Nanobody design against a PqqD family protein

The target is a PqqD family protein from Parasphingorhabdus sp.

Target sequence: MQLSGSSKLMHSEDVIFSEIDGETILMDGDLEHYYGMEPVSTEIWKLMNAEISFDGLISQLVKIYEISAEQCKEDITPFLQKLYDRKMIVVAE

Starting nanobody, numbered sequentially along the chain: QVQLVESGGGLVQAGASLRLSCAASGSIFSLGYSVRGWYRQAPGKQRELVAAIDNLFGEINYADSVKGRFTISRDRAKNMVYLQMNSLKPEDTAVYYCNFRYETYSGTTDSWGQGTQVTVSS

A model of the two together, with the target as the first chain:
């Protein structure tokens, strides 16, 4: 996956999810696997409830957490890559 | 910076159980991808993975030699990771280390505890 600041991120239409007590439970489009998402990961997931740019996501996260934009980018890129590889999110230019 | 402290090791007879605990303190917070786990190192051998659990989906990996006998678990509220070791064998004798692995775009870093000795007598 290649990301630029203007890349658009959103949930895949094939993913079914629900939030219970601050945790996200996901089921893939094949309905074969359930996934439980960690609380911090759930926060990032929720910021993609509507389409958001990569720069926009970073901007929201730095408002919530005490980190620099550079550190945020370093931290979330492997996280987003794993969601993309699992087809949980889609990326558009 | 993450600091890790293991406890619960000791000397036991074959077939016994032990529960290892790993307390994490310091800057454990991460927006990124991380894995917490247990490794072990027996005399004359390289350090090997025993069990690991990730922060994205809670996915668990076990070494083949411990599957069905060892269980990794965690308490997120207390920043604790546990290793329940059942049906212990002399081959499980090792220093057990807890690990926090953190992935960033630039690379991967590991934090290690000091280790706790587990000795299983026949």
């Amino acid at each position: 996956m290649q990301l630029s600041g203007s890349s658009k991120l959103m949930h895949s239409e094939d993913v079914i999810f629900s939030e219970i007590d601050g945790e996200t439970i996901l089921m893939d489009g094949d309905l074969e696997h359930y996934y439980g998402m960690e609380p911090v990961s759930t926060e990032i997931w929720k910021l993609m409830n509507a389409e958001i740019s990569f720069d926009g996501l970073i901007s929201q996260l730095v408002k919530i957490y005490e980190i620099s934009a550079e550190q945020c980018k370093e931290d979330i890129t492997p996280f987003l890559q794993k969601l993309y590889d699992r087809k949980m999110i889609v990326v558009a230019e | 910076q993450v600091q890790l402290v293991e406890s619960g090791g000791g000397l036991v007879q074959a077939g016994a159980s032990l529960r290892l605990s790993c307390a994490a303190s310091g800057s454990i917070f991460s927006l990124g991808y991380s894995v917490r786990g247990w490794y072990r190192q027996a005399p004359g051998k390289q350090r090997e993975l025993v069990a690991a659990i990730d922060n994205l989906f809670g996915e668990i990996n076990y070494a083949d030699s411990v599957k069905g006998r060892f269980t990794i678990s965690r308490d997120r509220a207390k920043n604790m990771v546990y290793l329940q070791m059942n049906s212990l064998k002399p081959e499980d004798t090792a220093v057990y280390y807890c690990n926090f692995r953190y992935e960033t775009y630039s690379g991967t870093t590991d934090s290690w505890g000091q280790g706790t000795q587990v000795t299983v007598s026949s």

All structures and binding outcomes here are computed predictions, not measurements.

Step 1 makes Phe29Ser, Leu56Arg and Tyr105Ala in the starting binder, the first template, and the predicted verdict on binding is much worse. In the template, Phe29 rests against the target's Val40 and Tyr65, Leu56 against its Phe79 and Leu83, and Tyr105 along its Glu74 and Thr77. The variant cannot be placed reliably, so no edit can be singled out.

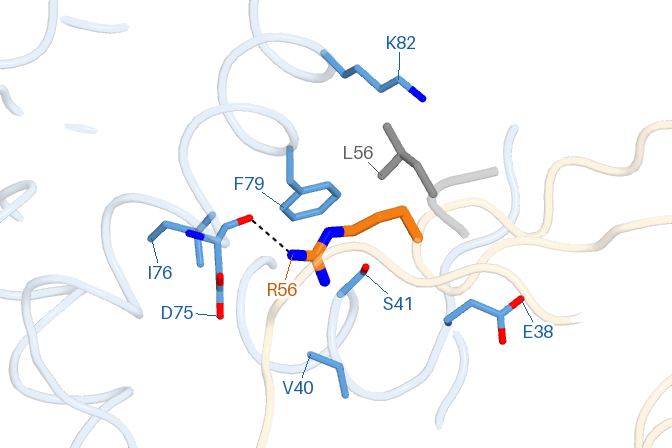
Leu56Arg near target Glu38, Ser41 and Phe79, with the old side chain gray, the new one orange and target residues blue. In every panel, a dashed line is a polar contact in that particular model; only those that persist from model to model count as bonds in the text.

In step 2, Leu31Thr, Asn55Thr and Phe57Val appear to impair predicted binding severely. The template's Leu31 sits among the target's Ile44, Tyr65, Ile67 and Ile76, Asn55 has a backbone hydrogen bond to target Ser41, and Phe57 meets target Tyr35, Arg86 and Met88. No dependable complex emerges, perhaps because two hydrophobic side chains shrink at once.

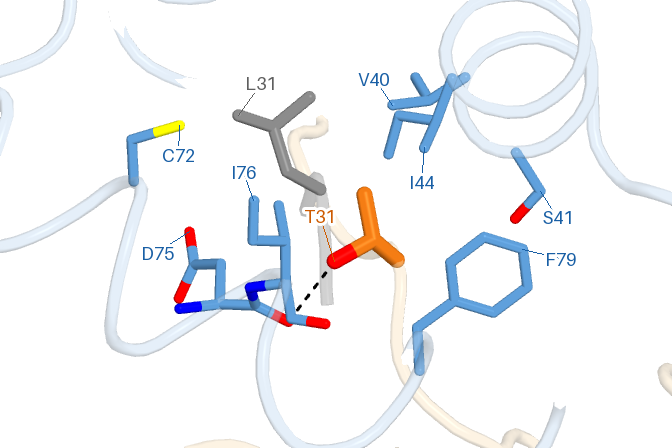
Leu31Thr with target Ile44, Cys72 and Ile76.

What Gly32Ser, Asn55Val and Leu56Gly do to predicted binding in step 3 is reduce it sharply. Gly32, in CDR1, only grazes the target's Asp75 and Phe79, while glycine at 56 removes the side chain that covered target Phe79 and Leu83. With the variant's position uncertain, the cause stays open.

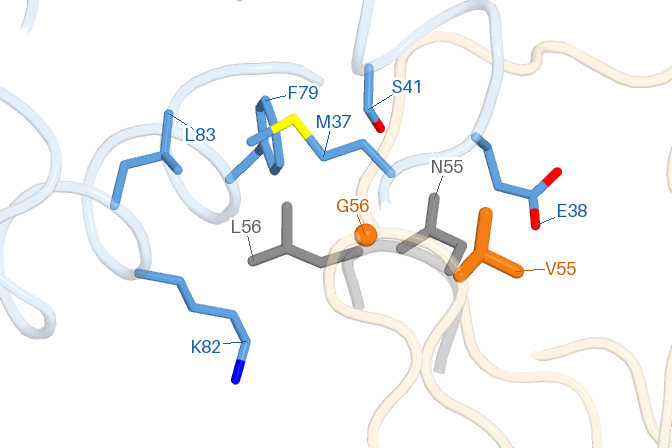
Leu56Gly and Asn55Val with target Glu38, Ser41, Phe79 and Leu83.

For step 4, with Leu31Phe, Asn55Gly and Tyr102His, the computed call is greatly weakened binding. A phenyl ring may crowd the target's hydrophobic pocket around Ile44, and histidine may not reproduce the hydrogen bond from CDR3's Tyr102 to target Asp75. There is no trustworthy structure to check either idea against.

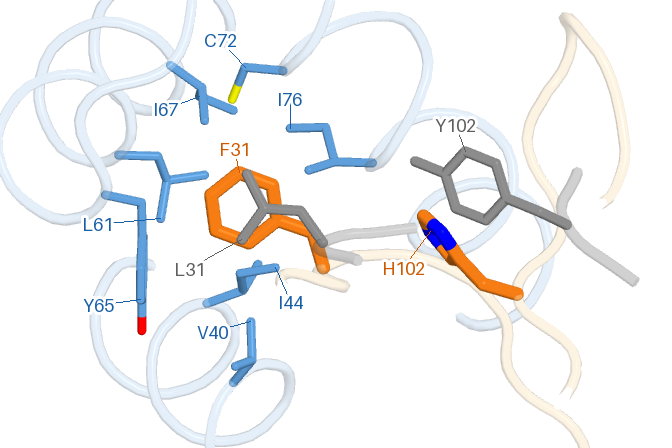
Leu31Phe and Tyr102His with target Ile44, Tyr65, Ile67 and Ile76.

In step 5, Leu56Arg alone is predicted to disfavor complex formation strongly. A long, charged side chain replaces the CDR2 leucine lying against the target's Phe79 and Leu83, and the binder finds no settled position. This template apparently cannot accommodate the arginine, which could also account for step 1.

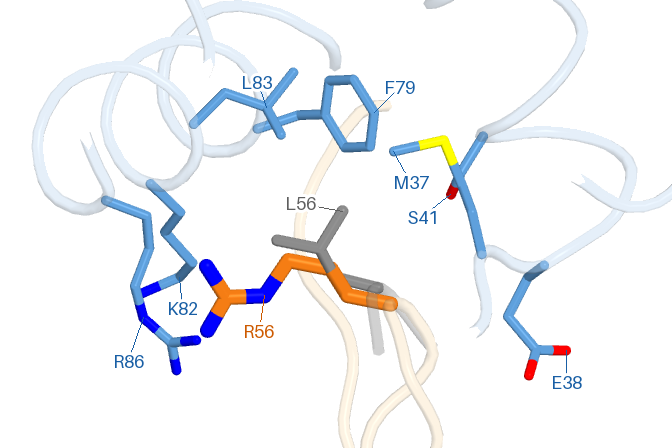
Leu56Arg laid onto the earlier design's pose, with target Glu38, Phe79 and Leu83.

Step 6 brings Phe29Ile, Gly32Pro and Leu56Met, and the modelled verdict is much worse binding. The edits at 29 and 56 keep hydrophobic groups facing the target's Val40 and Phe79 respectively, but proline replaces a flexible glycine and could distort CDR1. The complex is too uncertain to separate these effects.

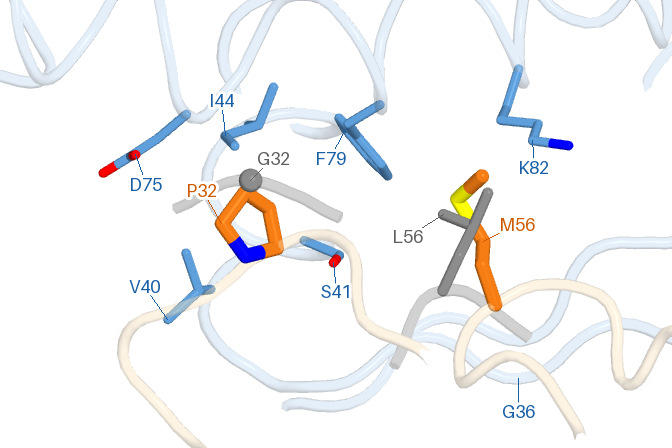
Leu56Met and Gly32Pro with target Ser41, Asp75 and Phe79.

In step 7, Phe29Ser, Ser30Pro and Tyr102Phe appear to improve predicted binding. Ser29 gives up the ring's contacts with the target's Val40 and Tyr65 and hydrogen-bonds to its Asp75. Pro30 now leans on target Tyr65, whereas Ser30 only brushed target Val40. Phe102 still touches target Asp75 but has no hydroxyl to bond with it. The roles seem to be handed around, with serine serving the carboxylate and proline covering the aromatic ring, though no edit is tested alone. All three enter the template.

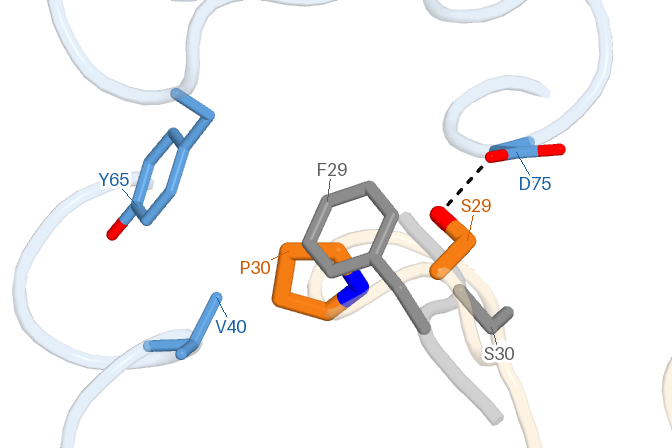
Phe29Ser and Ser30Pro with target Val40, Tyr65 and Asp75, the old binder laid onto the new pose.

The predicted effect of Phe57Leu and Ser106Ala in step 8 is to reduce binding. Leu57 keeps the target's Met37 but trades its Tyr35, Arg86 and Met88 for Phe79, Lys82 and Leu83. Ala106, in CDR3, loses the hydrogen bonds that serine made to target Glu74. Meanwhile the target's Lys82 switches its salt bridge from binder Glu103 to binder Glu59. Losing the hold on Glu74 is a plausible cost, but it is not isolated, and the template stands.

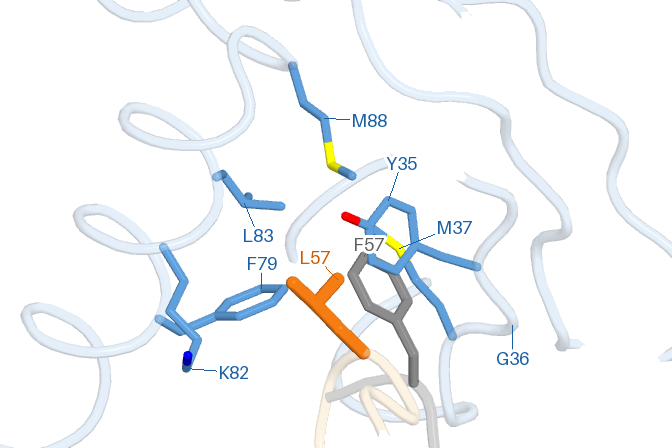
Phe57Leu with target Tyr35, Met37, Phe79 and Leu83.

For Tyr105Ala in step 9, the computed call is binding about unchanged. Alanine keeps the backbone-to-backbone hydrogen bond with the target's Glu74 and still touches its Glu74 and Thr77. The ring therefore seems dispensable, with the main chain doing much of the work. The template keeps Tyr105.

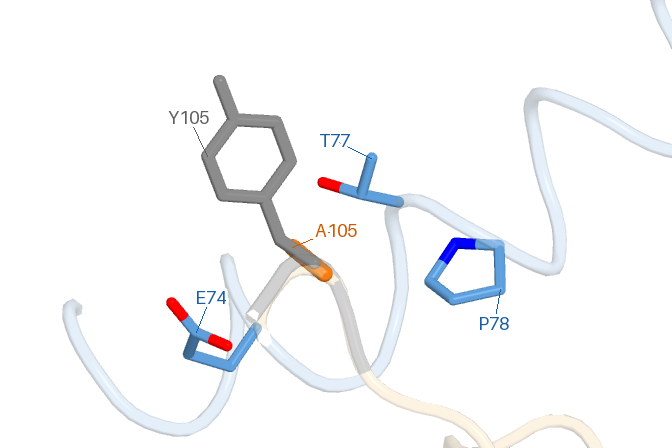
Tyr105Ala with target Glu74, Thr77 and Pro78.

In step 10, Leu31Met likely disfavors complex formation in the prediction. Methionine stays against the target's Ile44, Tyr65 and Ile67 and reaches its Cys72 and Ile76, but leaves its Leu61. Binder Phe57 also slips off target Met37. The branched leucine may fit this pocket more snugly than a flexible, unbranched chain, and it stays.

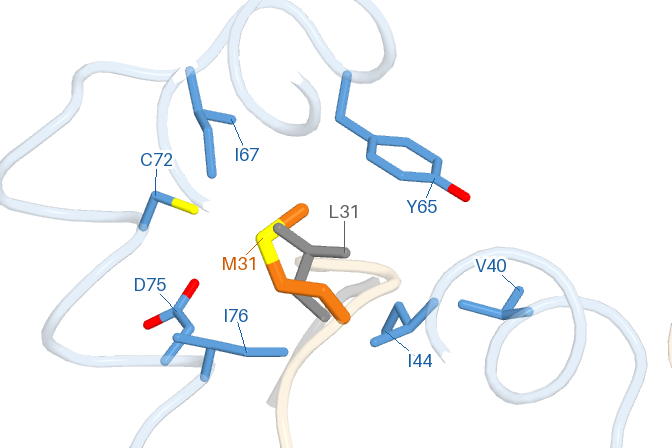
Leu31Met with target Ile44, Tyr65, Ile67 and Cys72.

Step 11 is Thr104Arg, and the predicted verdict is roughly steady binding. Threonine lies against the target's Glu74, while arginine forms a salt bridge with its Asp75. A positive charge suits this acidic stretch, but the bridge may only repay the lost contact and the cost of ordering a long side chain. The edit is not kept.

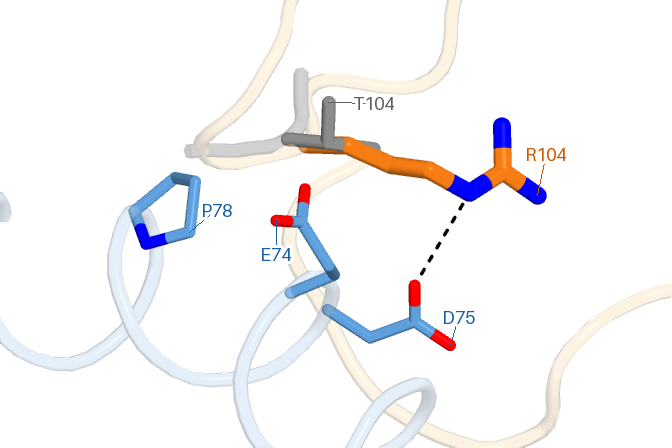
Thr104Arg with target Glu74, Asp75 and Pro78.

In step 12, Tyr33Asp appears to impair modelled binding severely. The CDR1 tyrosine lies against the target's Lys82, and although aspartate might pair with a lysine, no reliable complex forms. The site probably needs the ring's broad surface, and the target's nearby Asp75 may repel another acid.

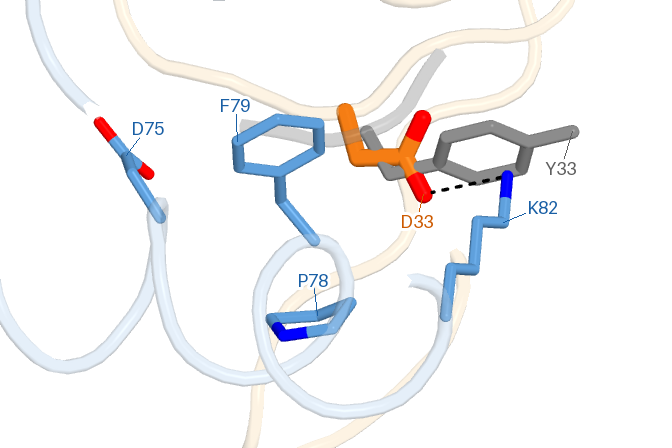
Tyr33Asp with target Asp75, Pro78, Phe79 and Lys82.

What Leu31Arg and Glu103Lys do to computed binding in step 13 is reduce it drastically. The first aims a charge at the pocket formed by the target's Ile44, Leu61, Tyr65 and Ile67. The second replaces the acidic partner of the target's Lys82 with a like charge. Either could explain why the binder cannot be placed with confidence.

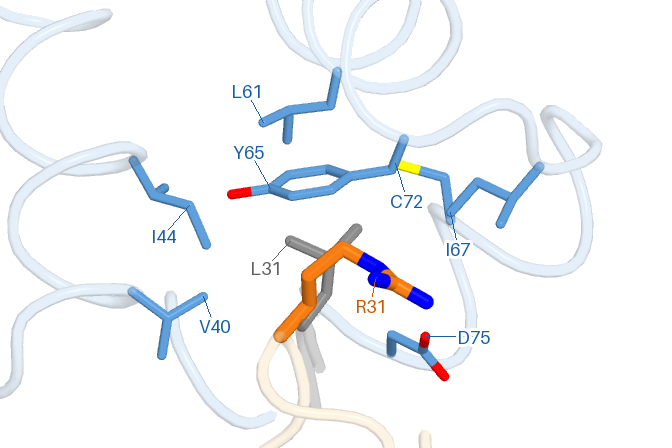
Leu31Arg with target Ile44, Leu61, Tyr65 and Ile67.

For step 14, with Phe57Leu and Tyr105Arg, the predicted call is improved binding. Leu57 keeps the target's Tyr35 and Met37, exchanges its Arg86 and Met88 for Phe79, and gains a backbone-to-backbone hydrogen bond with its Gly36. The smaller side chain may let CDR2 approach that strand more closely. Arg105 retains the contacts with target Glu74 and Thr77 and adds a hydrogen bond to the backbone of target Leu3. Elsewhere, binder Tyr33 gains target Pro78, and binder Thr104 hydrogen-bonds to target Glu74. Both edits join the template, which, unlike the step 8 variant, retains Ser106.

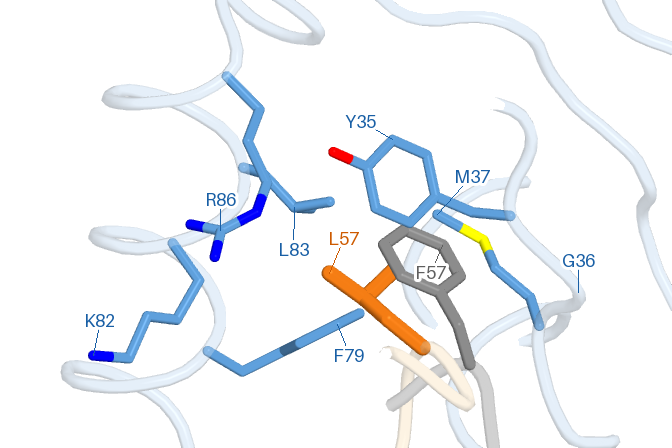
Phe57Leu with target Tyr35, Gly36, Met37 and Phe79.

In step 15, Glu59Phe and Glu103Val are predicted to disfavor complex formation strongly. Phe59, in CDR2, touches the target's Tyr35, Lys82 and Arg86 but cannot make glutamate's salt bridge to Arg86. Val103 keeps target Pro78 and loses the bridge to target Lys82. These basic target residues are left without their acidic partners, a likely reason for the drop.

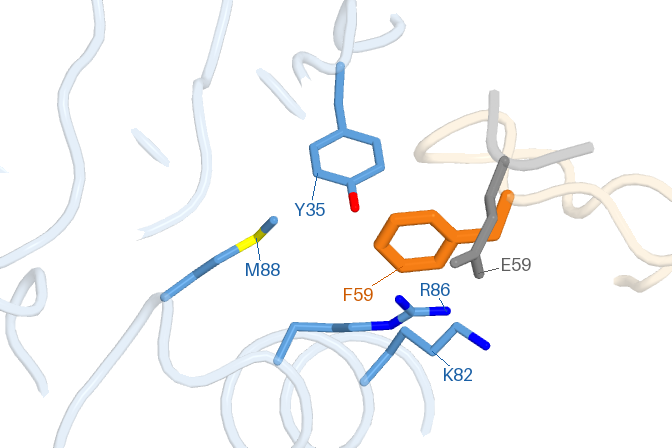
Glu59Phe with target Tyr35, Lys82 and Arg86.

Step 16 pairs Pro30Ala with Leu57Ile, and the modelled verdict is worse binding. Ala30 still touches the target's Tyr65. Ile57 keeps only target Tyr35, losing Met37, Phe79 and the backbone bond to Gly36. Branching next to the main chain may fit poorly here, although losing proline's rigidity could also contribute.

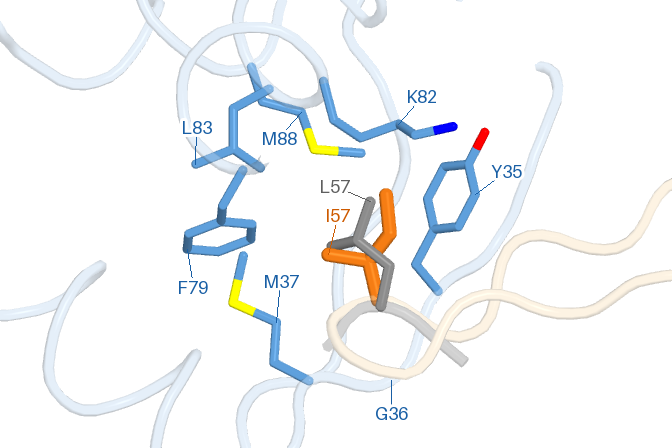
Leu57Ile with target Tyr35, Gly36, Met37 and Phe79.

In step 17, the reversion Leu57Phe appears to impair predicted binding. The ring returns to the target's Arg86 and Met88 and gives up its Phe79 and the bond to its Gly36. Binder Tyr33 also leaves target Pro78, and binder Leu56 loses its backbone bond to target Ser41. This single edit shows that leucine is preferred in this template, probably because it seats the loop better.

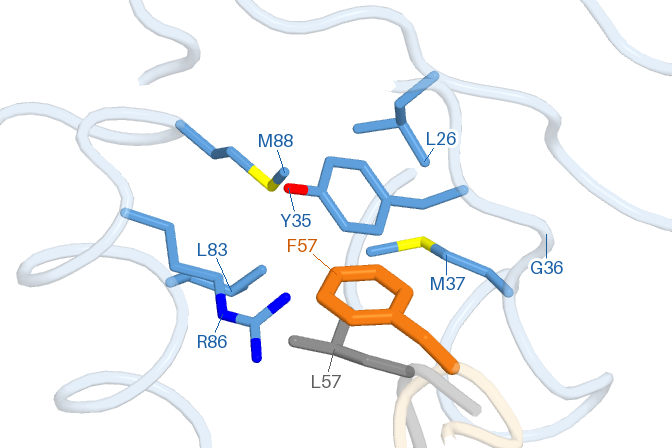
Leu57Phe with target Tyr35, Met37, Arg86 and Met88.

What Leu56Arg does to predicted binding in step 18 is improve it greatly. The template's leucine touches the target's Ser41 and Phe79 and makes backbone hydrogen bonds to its Glu38 and Ser41. Arginine lies along target Val40 and Phe79, hydrogen-bonds to Ser41 and forms a salt bridge with Glu38, using both its hydrocarbon stem and its charged tip. The same edit fared badly in step 5, so the changes adopted since then presumably position CDR2 to make use of it. Arg56 enters the template.

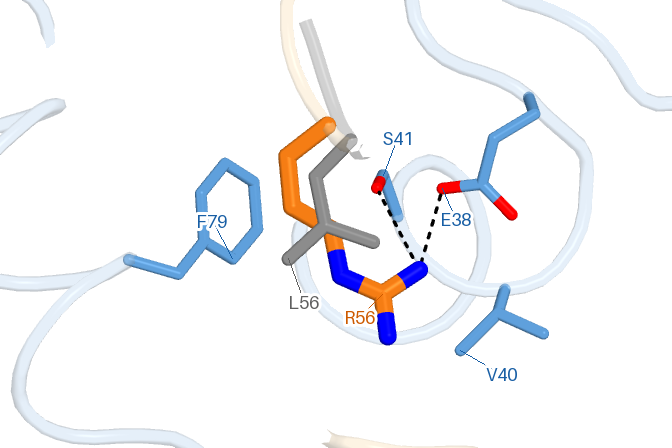
Leu56Arg with target Glu38, Val40, Ser41 and Phe79.

For Leu57Val and Glu59Phe in step 19, the computed call is greatly weakened binding. Val57 keeps the target's Tyr35, Phe79 and the bond to Gly36 but no longer reaches its Met37 or Lys82. Phe59 replaces salt bridges to target Lys82 and Arg86 with uncharged contact, and binder Tyr33 loses its hydrogen bond to that lysine. Together with step 15, this suggests that 59 needs its charge, though Glu59Phe is never tested alone.

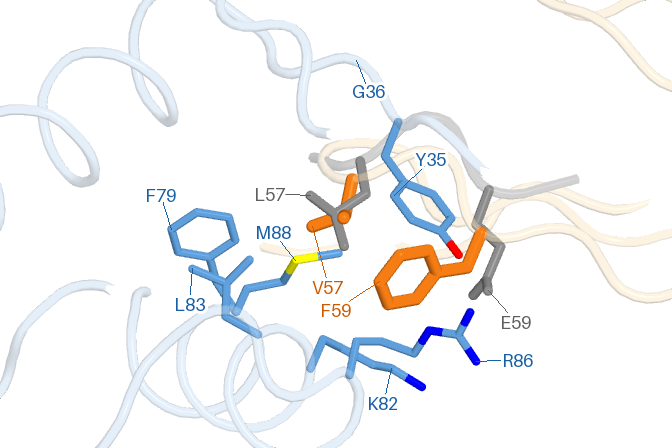
Leu57Val and Glu59Phe with target Tyr35, Phe79, Lys82 and Arg86.

The best design is the step 18 template, carrying Phe29Ser, Ser30Pro, Leu56Arg, Phe57Leu, Tyr102Phe and Tyr105Arg. Its interface is modelled with confidence, and it is predicted to bind far better than the start.

Final sequence: QVQLVESGGGLVQAGASLRLSCAASGSISPLGYSVRGWYRQAPGKQRELVAAIDNRLGEINYADSVKGRFTISRDRAKNMVYLQMNSLKPEDTAVYYCNFRFETRSGTTDSWGQGTQVTVSS

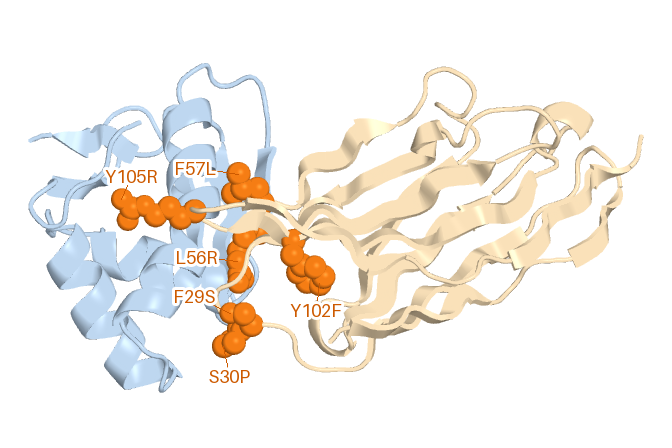
The whole final complex, with the target pale blue, the binder pale orange and side chains that differ from the start as orange spheres.

The predictions favor a binder that fills the target's hydrophobic patches and matches the charges around them. In CDR1, that means leucine at 31 in the pocket around target Tyr65, Ile67 and Ile76, and tyrosine at 33 over target Pro78, Phe79 and Lys82. Ser29 and Pro30 serve target Asp75 and Tyr65, though their benefit is seen only together with Phe102.

In CDR2, the predictions favor leucine at 57 against the target's Tyr35 to Met37 strand, glutamate at 59 for its Lys82 and Arg86, and arginine at 56 for its Glu38 once the other adopted edits are in place. Framework Arg76 adds a salt bridge to target Glu23. Binder residues 104 to 106 hold target Glu74 through side-chain and backbone hydrogen bonds, with some freedom of side chain at 104 and 105.

The single edits to avoid are methionine at 31, aspartate at 33, phenylalanine at 57 in the later template, and arginine at 56 in the starting one. On the less direct evidence of combined edits, the predictions also disfavor polar, charged or aromatic residues at 31, valine or isoleucine at 57, changes to Gly32 or Asn55, and loss of Ser106 or the glutamates at 59 and 103.